The target is a YCII-related domain-containing protein from Mycoplasmatota.

Target sequence: MKTFIYQLKLDPRLYDNHAWTDEGKKAVECHYIRLKEDFEKGIIIHVGRTEDPTYDGFGIVVFNALSIEEAKAYMLDDPAVKGGQMTAKVFPYKQAFHQ

Starting nanobody, numbered sequentially along the chain: QVQLQESGGGLVQAGGSLRLSCAASGNTISTYTMGWYRQAPGKERELVASISTSGSTKYADSVKGRFTISRDNAKNTVYLQMNSLKPEDTAVYYCAAHHPFYVGGEPAIGAYYTYWGQGTQVTVSS

The two are predicted to dock like this:
Amino acid sequence: MKTFIYQLKLDPRLYDNHAWTDEGKKAVECHYIRLKEDFEKGIIIHVGRTEDPTYDGFGIVVFNALSIEEAKAYMLDDPAVKGGQMTAKVFPYKQAFHQ
Amino acid sequence: QVQLQESGGGLVQAGGSLRLSCAASGNTISTYTMGWYRQAPGKERELVASISTSGSTKYADSVKGRFTISRDNAKNTVYLQMNSLKPEDTAVYYCAAHHPFYVGGEPAIGAYYTYWGQGTQVTVSS
């Protein structure tokens, strides 16, 4: 098992409340539920977001996978990434200090 | 839920000052992070300044030291004081109100709602 991080950003078009669809709202709900469940299962180490809701805001998911290929597949299966509400990038990650 | 109306734009000479106002209605701004954005012709809308619910501010590098964002929750109004204006500051300025996308009362990870004003034109002549 190796550790990875993926960074999430809201699609710029969704900084307009009129652009949200019911399907998009459901995708974000499913995204939240998946992250919570996978954290409880021990797949995810940490999930967080900046408290900045402007264009500068982002979220992070720190998790374990067997390879970068599996980590990328995990990221692309995120309902909000798959549905196009968010863009994401995945990186190999080292936890230097943690509690 | 919240309606925003900007005012205070206009034509000003380089080196001059303007104060933009953003009046909110339909809800209080006290629970929103408020922002000023601008869009010049042919360019993408960019964040100029923001002020959090606790009063923490952030500025684009191009305006630091010249612009000041403030909020008056009692008047339901946000301001942008613009000093030492340059022709490059010419744009339509938009007020925005941001809050988290909530799932079952909890903030979602990486999703937000944003309400926009209609914009006010600022033109800085040389």
């Amino acid at each position: 098992m190796k550790t990875f991080i993926y960074q999430l950003k809201l699609d710029p078009r969704l900084y307009d409340n009129h652009a949200w669809t019911d399907e998009g709202k459901k995708a974000v709900e499913c995204h939240y539920i998946r992250l919570k469940e996978d954290f409880e299962k021990g797949i995810i180490i940490h999930v967080g977001r900046t408290e900045d809701p402007t264009y500068d805001g982002f979220g992070i998911v720190v998790f374990n996978a067997l390879s970068i290929e599996e980590a990328k597949a995990y990221m692309l299966d995120d309902p909000a990434v798959k549905g196009g509400q968010m863009t994401a990038k995945v990186f190999p990650y080292k936890q230097a200090f943690h509690q | 839920q919240v309606q925003l109306q900007e005012s205070g734009g206009g034509l000003v000479q380089a080196g001059g000052s303007l104060r933009l106002s953003c009046a909110a209605s339909g809800n209080t701004i006290s629970t929103y992070t408020m922002g000023w954005y601008r869009q010049a012709p042919g360019k993408e809308r960019e964040l100029v300044a923001s002020i959090s619910t606790s009063g923490s501010t952030k500025y684009a590098d191009s305006v630091k030291g010249r612009f000041t964002i403030s909020r008056d929750n009692a008047k339901n109004t946000v301001y942008l004081q613009m000093n030492s204006l340059k022709p490059e500051d010419t744009a339509v300025y938009y007020c925005a109100a941001h809050h988290p996308f909530y799932v079952g009362g909890e903030p979602a990870i990486g999703a937000y709602y944003t309400y926009w004003g209609q914009g006010t034109q600022v033109t800085v002549s040389s």

Every structure and outcome here reflects a computed prediction of the interface rather than a laboratory measurement.

The first variant is T114→A, in the nanobody's CDR3 loop. T114 rests against target Y15, and its backbone hydrogen-bonds to target N17. The mutation is expected to reduce affinity sharply, and no reliable binding arrangement emerges. Alanine could still make the backbone bond, so threonine's side chain probably matters.

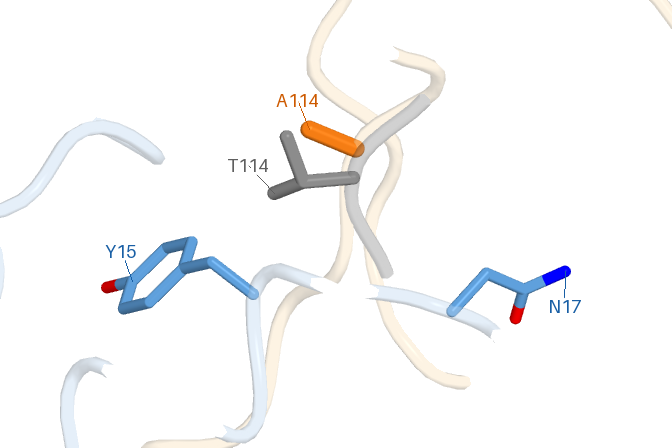
T114→A beside target Y15 and N17, with the old side chain gray, the new one orange and target residues blue. Only one of the repeated predictions is pictured each time, with dashes for its possible hydrogen bonds; a bond that most other predictions lack is treated as absent in the text.

Next comes K58→N/A108→Q/Y113→S. In CDR2, K58 forms salt bridges with target D52 and D56 and a hydrogen bond with T54. In CDR3, A108 grazes target V28, Y32 and R49, while Y113 lies against N17, W20 and K25. Predicted affinity falls steeply, and the nanobody's placement becomes uncertain. Losing the salt bridges is a plausible cause, but the three mutations cannot be separated.

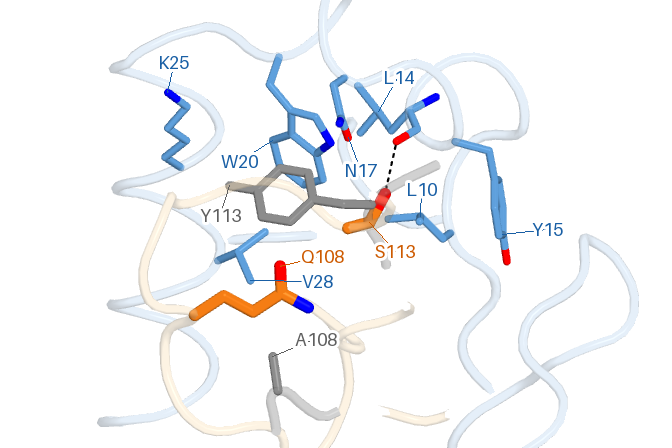
Y113→S and A108→Q, with target residues including N17, W20, K25 and V28.

T114→I returns to the threonine beside target Y15 and N17. It is expected to reduce affinity greatly, leaving no dependable contacts to inspect. Isoleucine keeps threonine's branching, which suggests that the hydroxyl or the compact size counts.

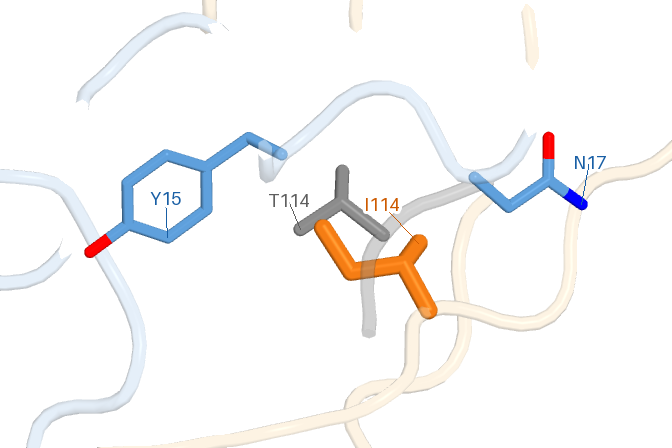
T114→I next to target Y15 and N17.

Y112→R replaces a CDR3 ring that sits against target L10, Y15 and P53. A large loss of affinity is predicted, with no convincing complex. A flexible, charged side chain is probably a poor match for these largely nonpolar neighbors.

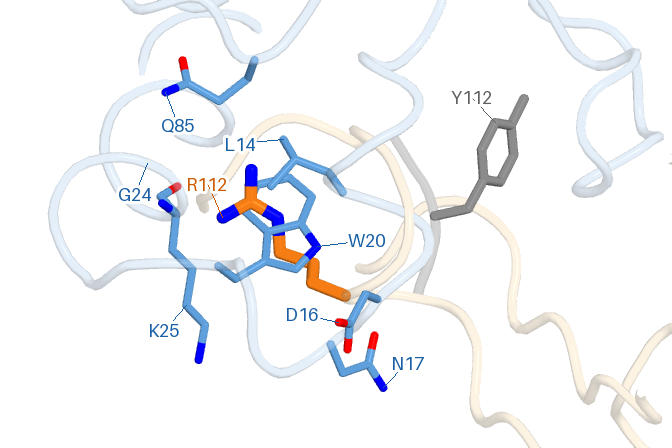
Y112→R overlaid on the earlier pose, near target residues including D16, N17, W20 and K25.

T114→Y offers target Y15 and N17 an aromatic neighbor in place of threonine. This is expected to reduce affinity heavily, and the binding mode is unresolved. A hydroxyl on a large ring apparently cannot substitute for a small polar residue.

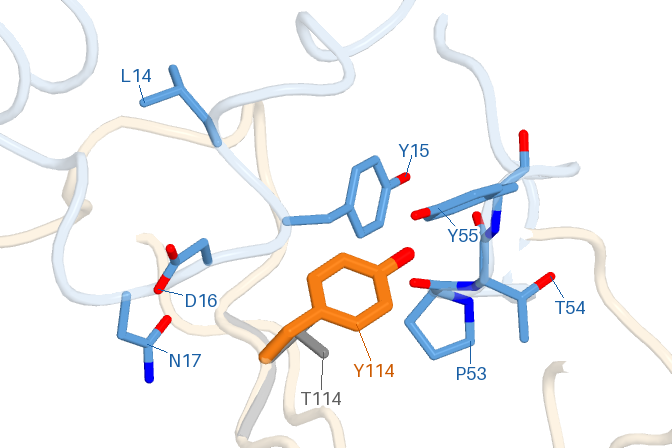
T114→Y overlaid on the earlier pose, with target residues including Y15, N17 and P53.

F101→W enlarges the CDR3 ring that meets target W20, K25 and V28. Modelled affinity drops a long way, and the nanobody cannot be placed with confidence. The indole may be too bulky here.

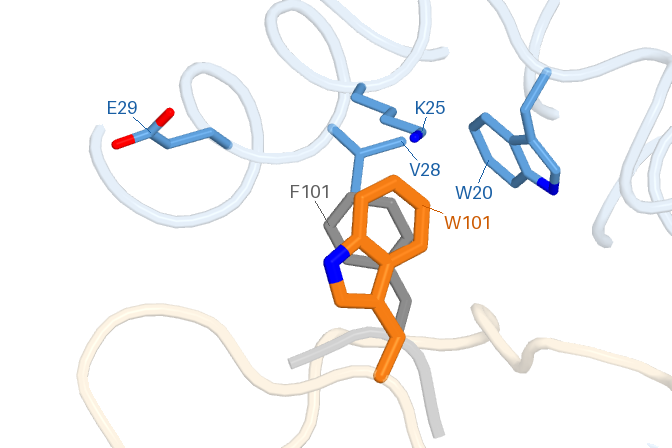
F101→W among target W20, K25, V28 and E29.

F101→L/G110→Q/Y113→L changes three CDR3 positions. F101 touches target W20, K25 and V28, Y113 touches N17, W20 and K25, and G110 only skims L10, R49 and M86. The combination is expected to enhance affinity and becomes the current lead.

L101 keeps the ring's partners, and L113 keeps target N17 and W20. Q110 now fits against target L8, K9, F58 and M86 and hydrogen-bonds to the backbone of G57. Nearby, the binder's A108 gains a backbone bond to target R49, while I109 loses one to H31. Glutamine plausibly fills space that glycine left empty, though this variant alone cannot assign credit.

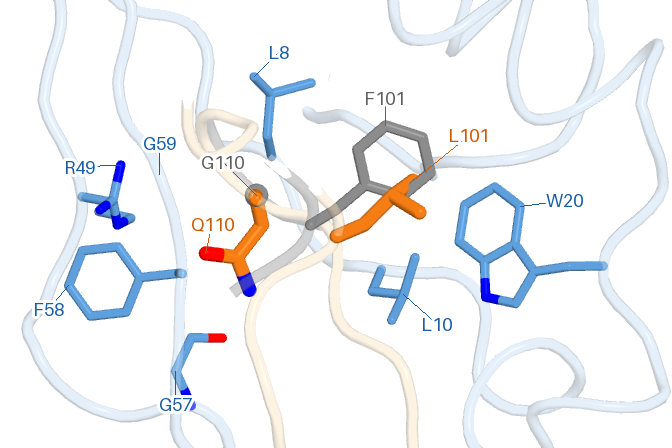
G110→Q and F101→L, with target residues including L8, W20, G57 and F58.

S56→R alters a CDR2 serine with no consistent target contact. It is expected to enhance affinity and joins the current lead. The arginine only brushes target E51, while Q110 adds a hydrogen bond to the backbone of target G59. Attraction to the target's acidic E51, D52 and D56 may help, but so light a contact does not establish the reason.

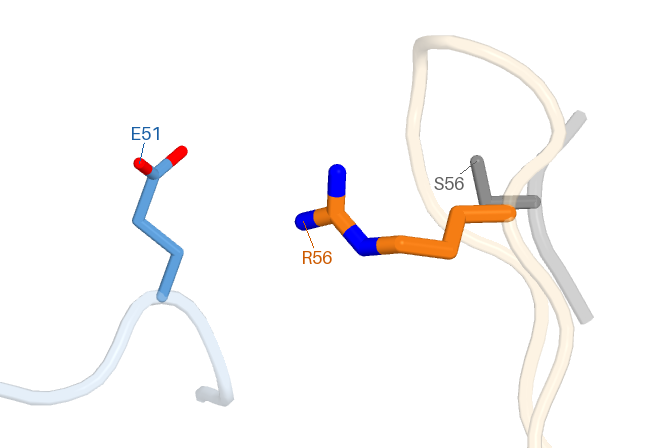
S56→R near target E51.

P107→V swaps out a CDR3 proline that leans on target R49. Predicted affinity is essentially unchanged, so proline stays. Valine makes only glancing contact with target Y32 and R49. The binder's I109 gains a backbone bond to R49 as L101 loses some packing, so the changes may cancel.

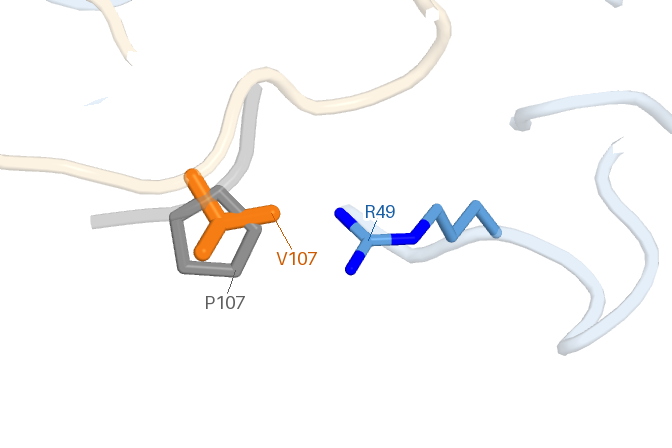
P107→V beside target R49.

In L101→E/I109→M/Y112→H, three CDR3 contacts change together. L101 meets target W20, K25 and V28, and I109 meets Y32 and V47. Y112 lies against target L10 and P53, with a backbone bond to W20. The variant is expected to reduce affinity severely. The nanobody shifts: E101 has no stable partner, M109 moves toward target L10, F58 and M86, and H112 retains only P53. Lost hydrophobic packing is a likely contributor, though no single mutation can be blamed.

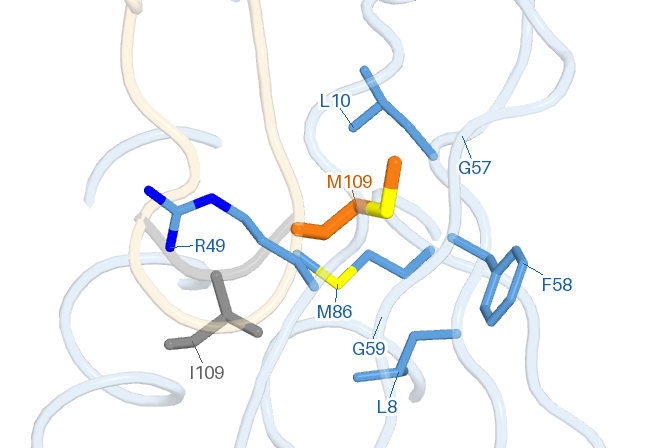
I109→M, with target residues including L10, G57, F58 and M86.

L101→R changes only the leucine against target W20, K25 and V28. Affinity is predicted to fall. Arginine finds no lasting contact, like glutamate before it. Together with the tryptophan result, this suggests a preference for a medium-sized nonpolar side chain.

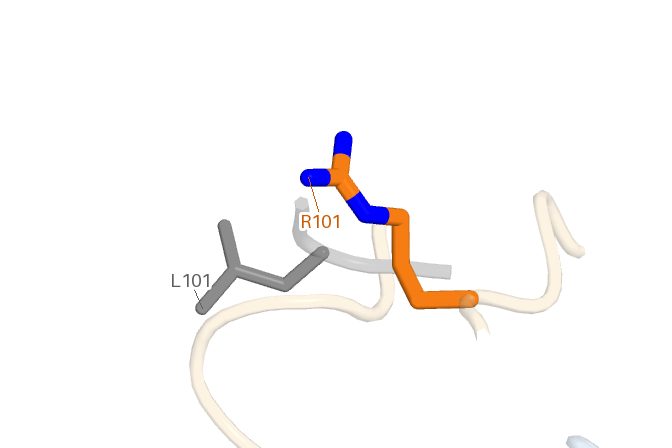
L101→R, with the old binder overlaid on the new pose and no target residue close enough to draw.

P100→W/Q110→M/T114→L also falls within CDR3. P100 hardly reaches target R49, and T114 sits by Y15 and N17. Q110 nestles against target L8, K9, F58 and M86 and bonds to the backbones of G57 and G59. A major reduction in affinity is expected, with no trustworthy arrangement. Methionine cannot reproduce glutamine's hydrogen bonds, but earlier results suggest that replacing T114 could be enough by itself.

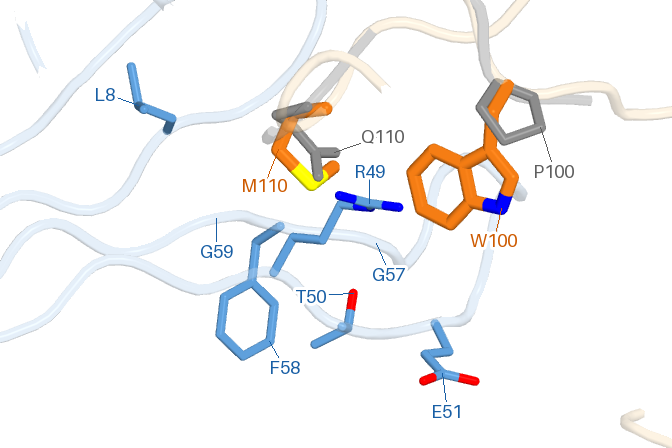
Q110→M and P100→W, with target residues including R49, G57, F58 and G59.

Q110→G restores the original glycine where glutamine contacts target L8, K9, G57 through G59, and M86. The reversal is expected to reduce affinity sharply. Glycine again just skims target L10, R49 and M86, and some packing elsewhere in CDR3 disappears. This isolates Q110 as important to the current lead, probably because it both fills space and bonds to the target backbone.

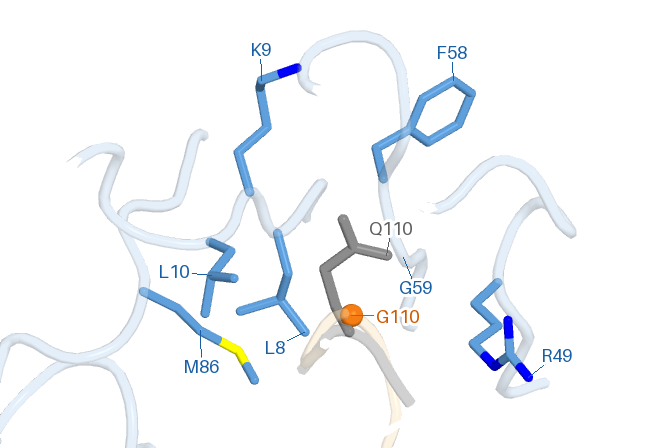
Q110→G among target residues including L8, K9, F58 and M86.

V103→P replaces the CDR3 valine resting on target E29 and Y32. Predicted affinity plunges, and no clear binding mode remains. Proline restricts the backbone and removes its amide hydrogen, which may distort the loop.

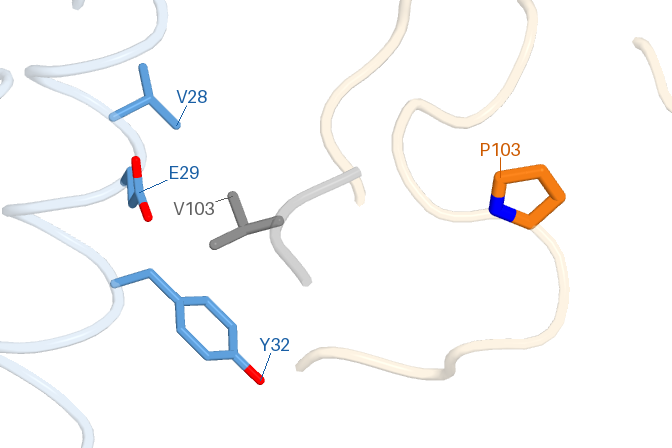
V103→P overlaid on the earlier pose, beside target V28, E29 and Y32.

T33→S trims a methyl group from the CDR1 residue touching target P53. Affinity is expected to stay about level, and the current lead keeps threonine. Serine still reaches P53, so the methyl appears dispensable. The binder's R56 gains a salt bridge to target E51, while Q110 loses its bond to G59.

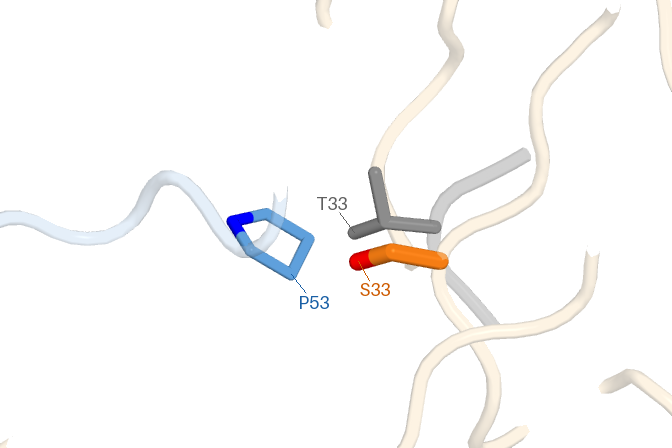
T33→S next to target P53.

H98→F exchanges the CDR3 ring lying against target Y15, P53 and T54. It is expected to enhance affinity and is kept. Phenylalanine has the same three partners, and I109 gains a backbone bond to target R49, although some packing elsewhere is lost. A less polar ring probably suits the tyrosine and proline surfaces better.

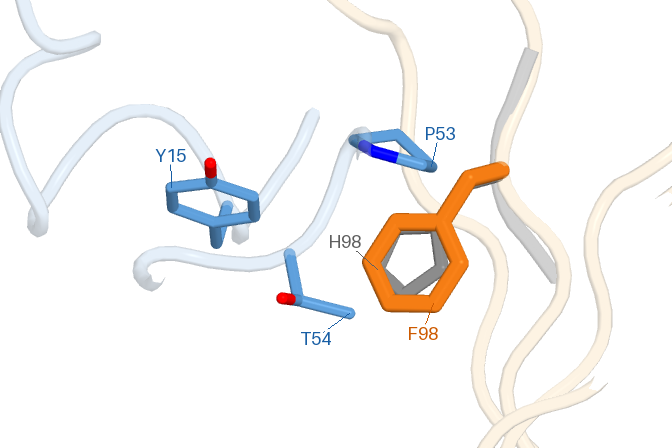
H98→F against target Y15, P53 and T54.

The best design overall carries S56→R/H98→F/F101→L/G110→Q/Y113→L. Its interface is confidently modelled, and its predicted affinity is far above that of the starting nanobody.

Final sequence: QVQLQESGGGLVQAGGSLRLSCAASGNTISTYTMGWYRQAPGKERELVASISTSGRTKYADSVKGRFTISRDNAKNTVYLQMNSLKPEDTAVYYCAAFHPLYVGGEPAIQAYLTYWGQGTQVTVSS

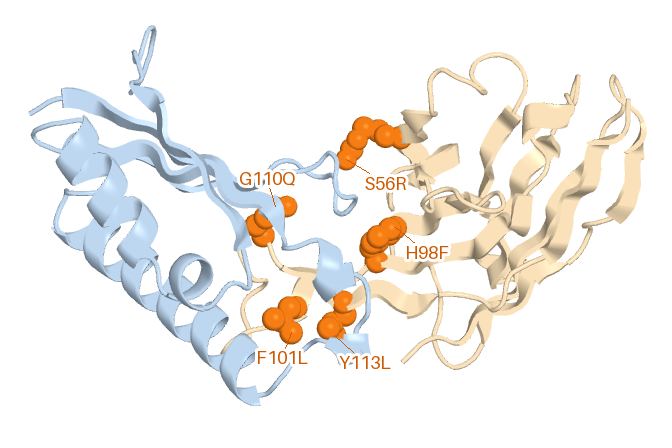
The final complex, with the target pale blue, the binder pale orange and side chains that differ from the start as orange spheres.

Against this target, the predictions favor an interface carried mostly by CDR3, combining nonpolar packing with a few well-placed polar groups. The clearest preference is glutamine at binder position 110, which fits beside target L8, K9, F58 and M86 and bonds to the backbones of G57 and G59. Position 98 favors a nonpolar ring against target Y15 and P53, and position 101 a moderate hydrophobe against W20, K25 and V28. The binder's V103, Y112 and small polar T114 are best retained. In CDR2, the favored design presents positive K58 and R56 to the target's acidic loop, although K58 was never changed alone.

The predictions tolerate serine at binder position 33 and valine at 107 without rewarding either. They disfavor charge or tryptophan at 101, proline at 103, glycine at 110, arginine at 112, and alanine, isoleucine or tyrosine at 114.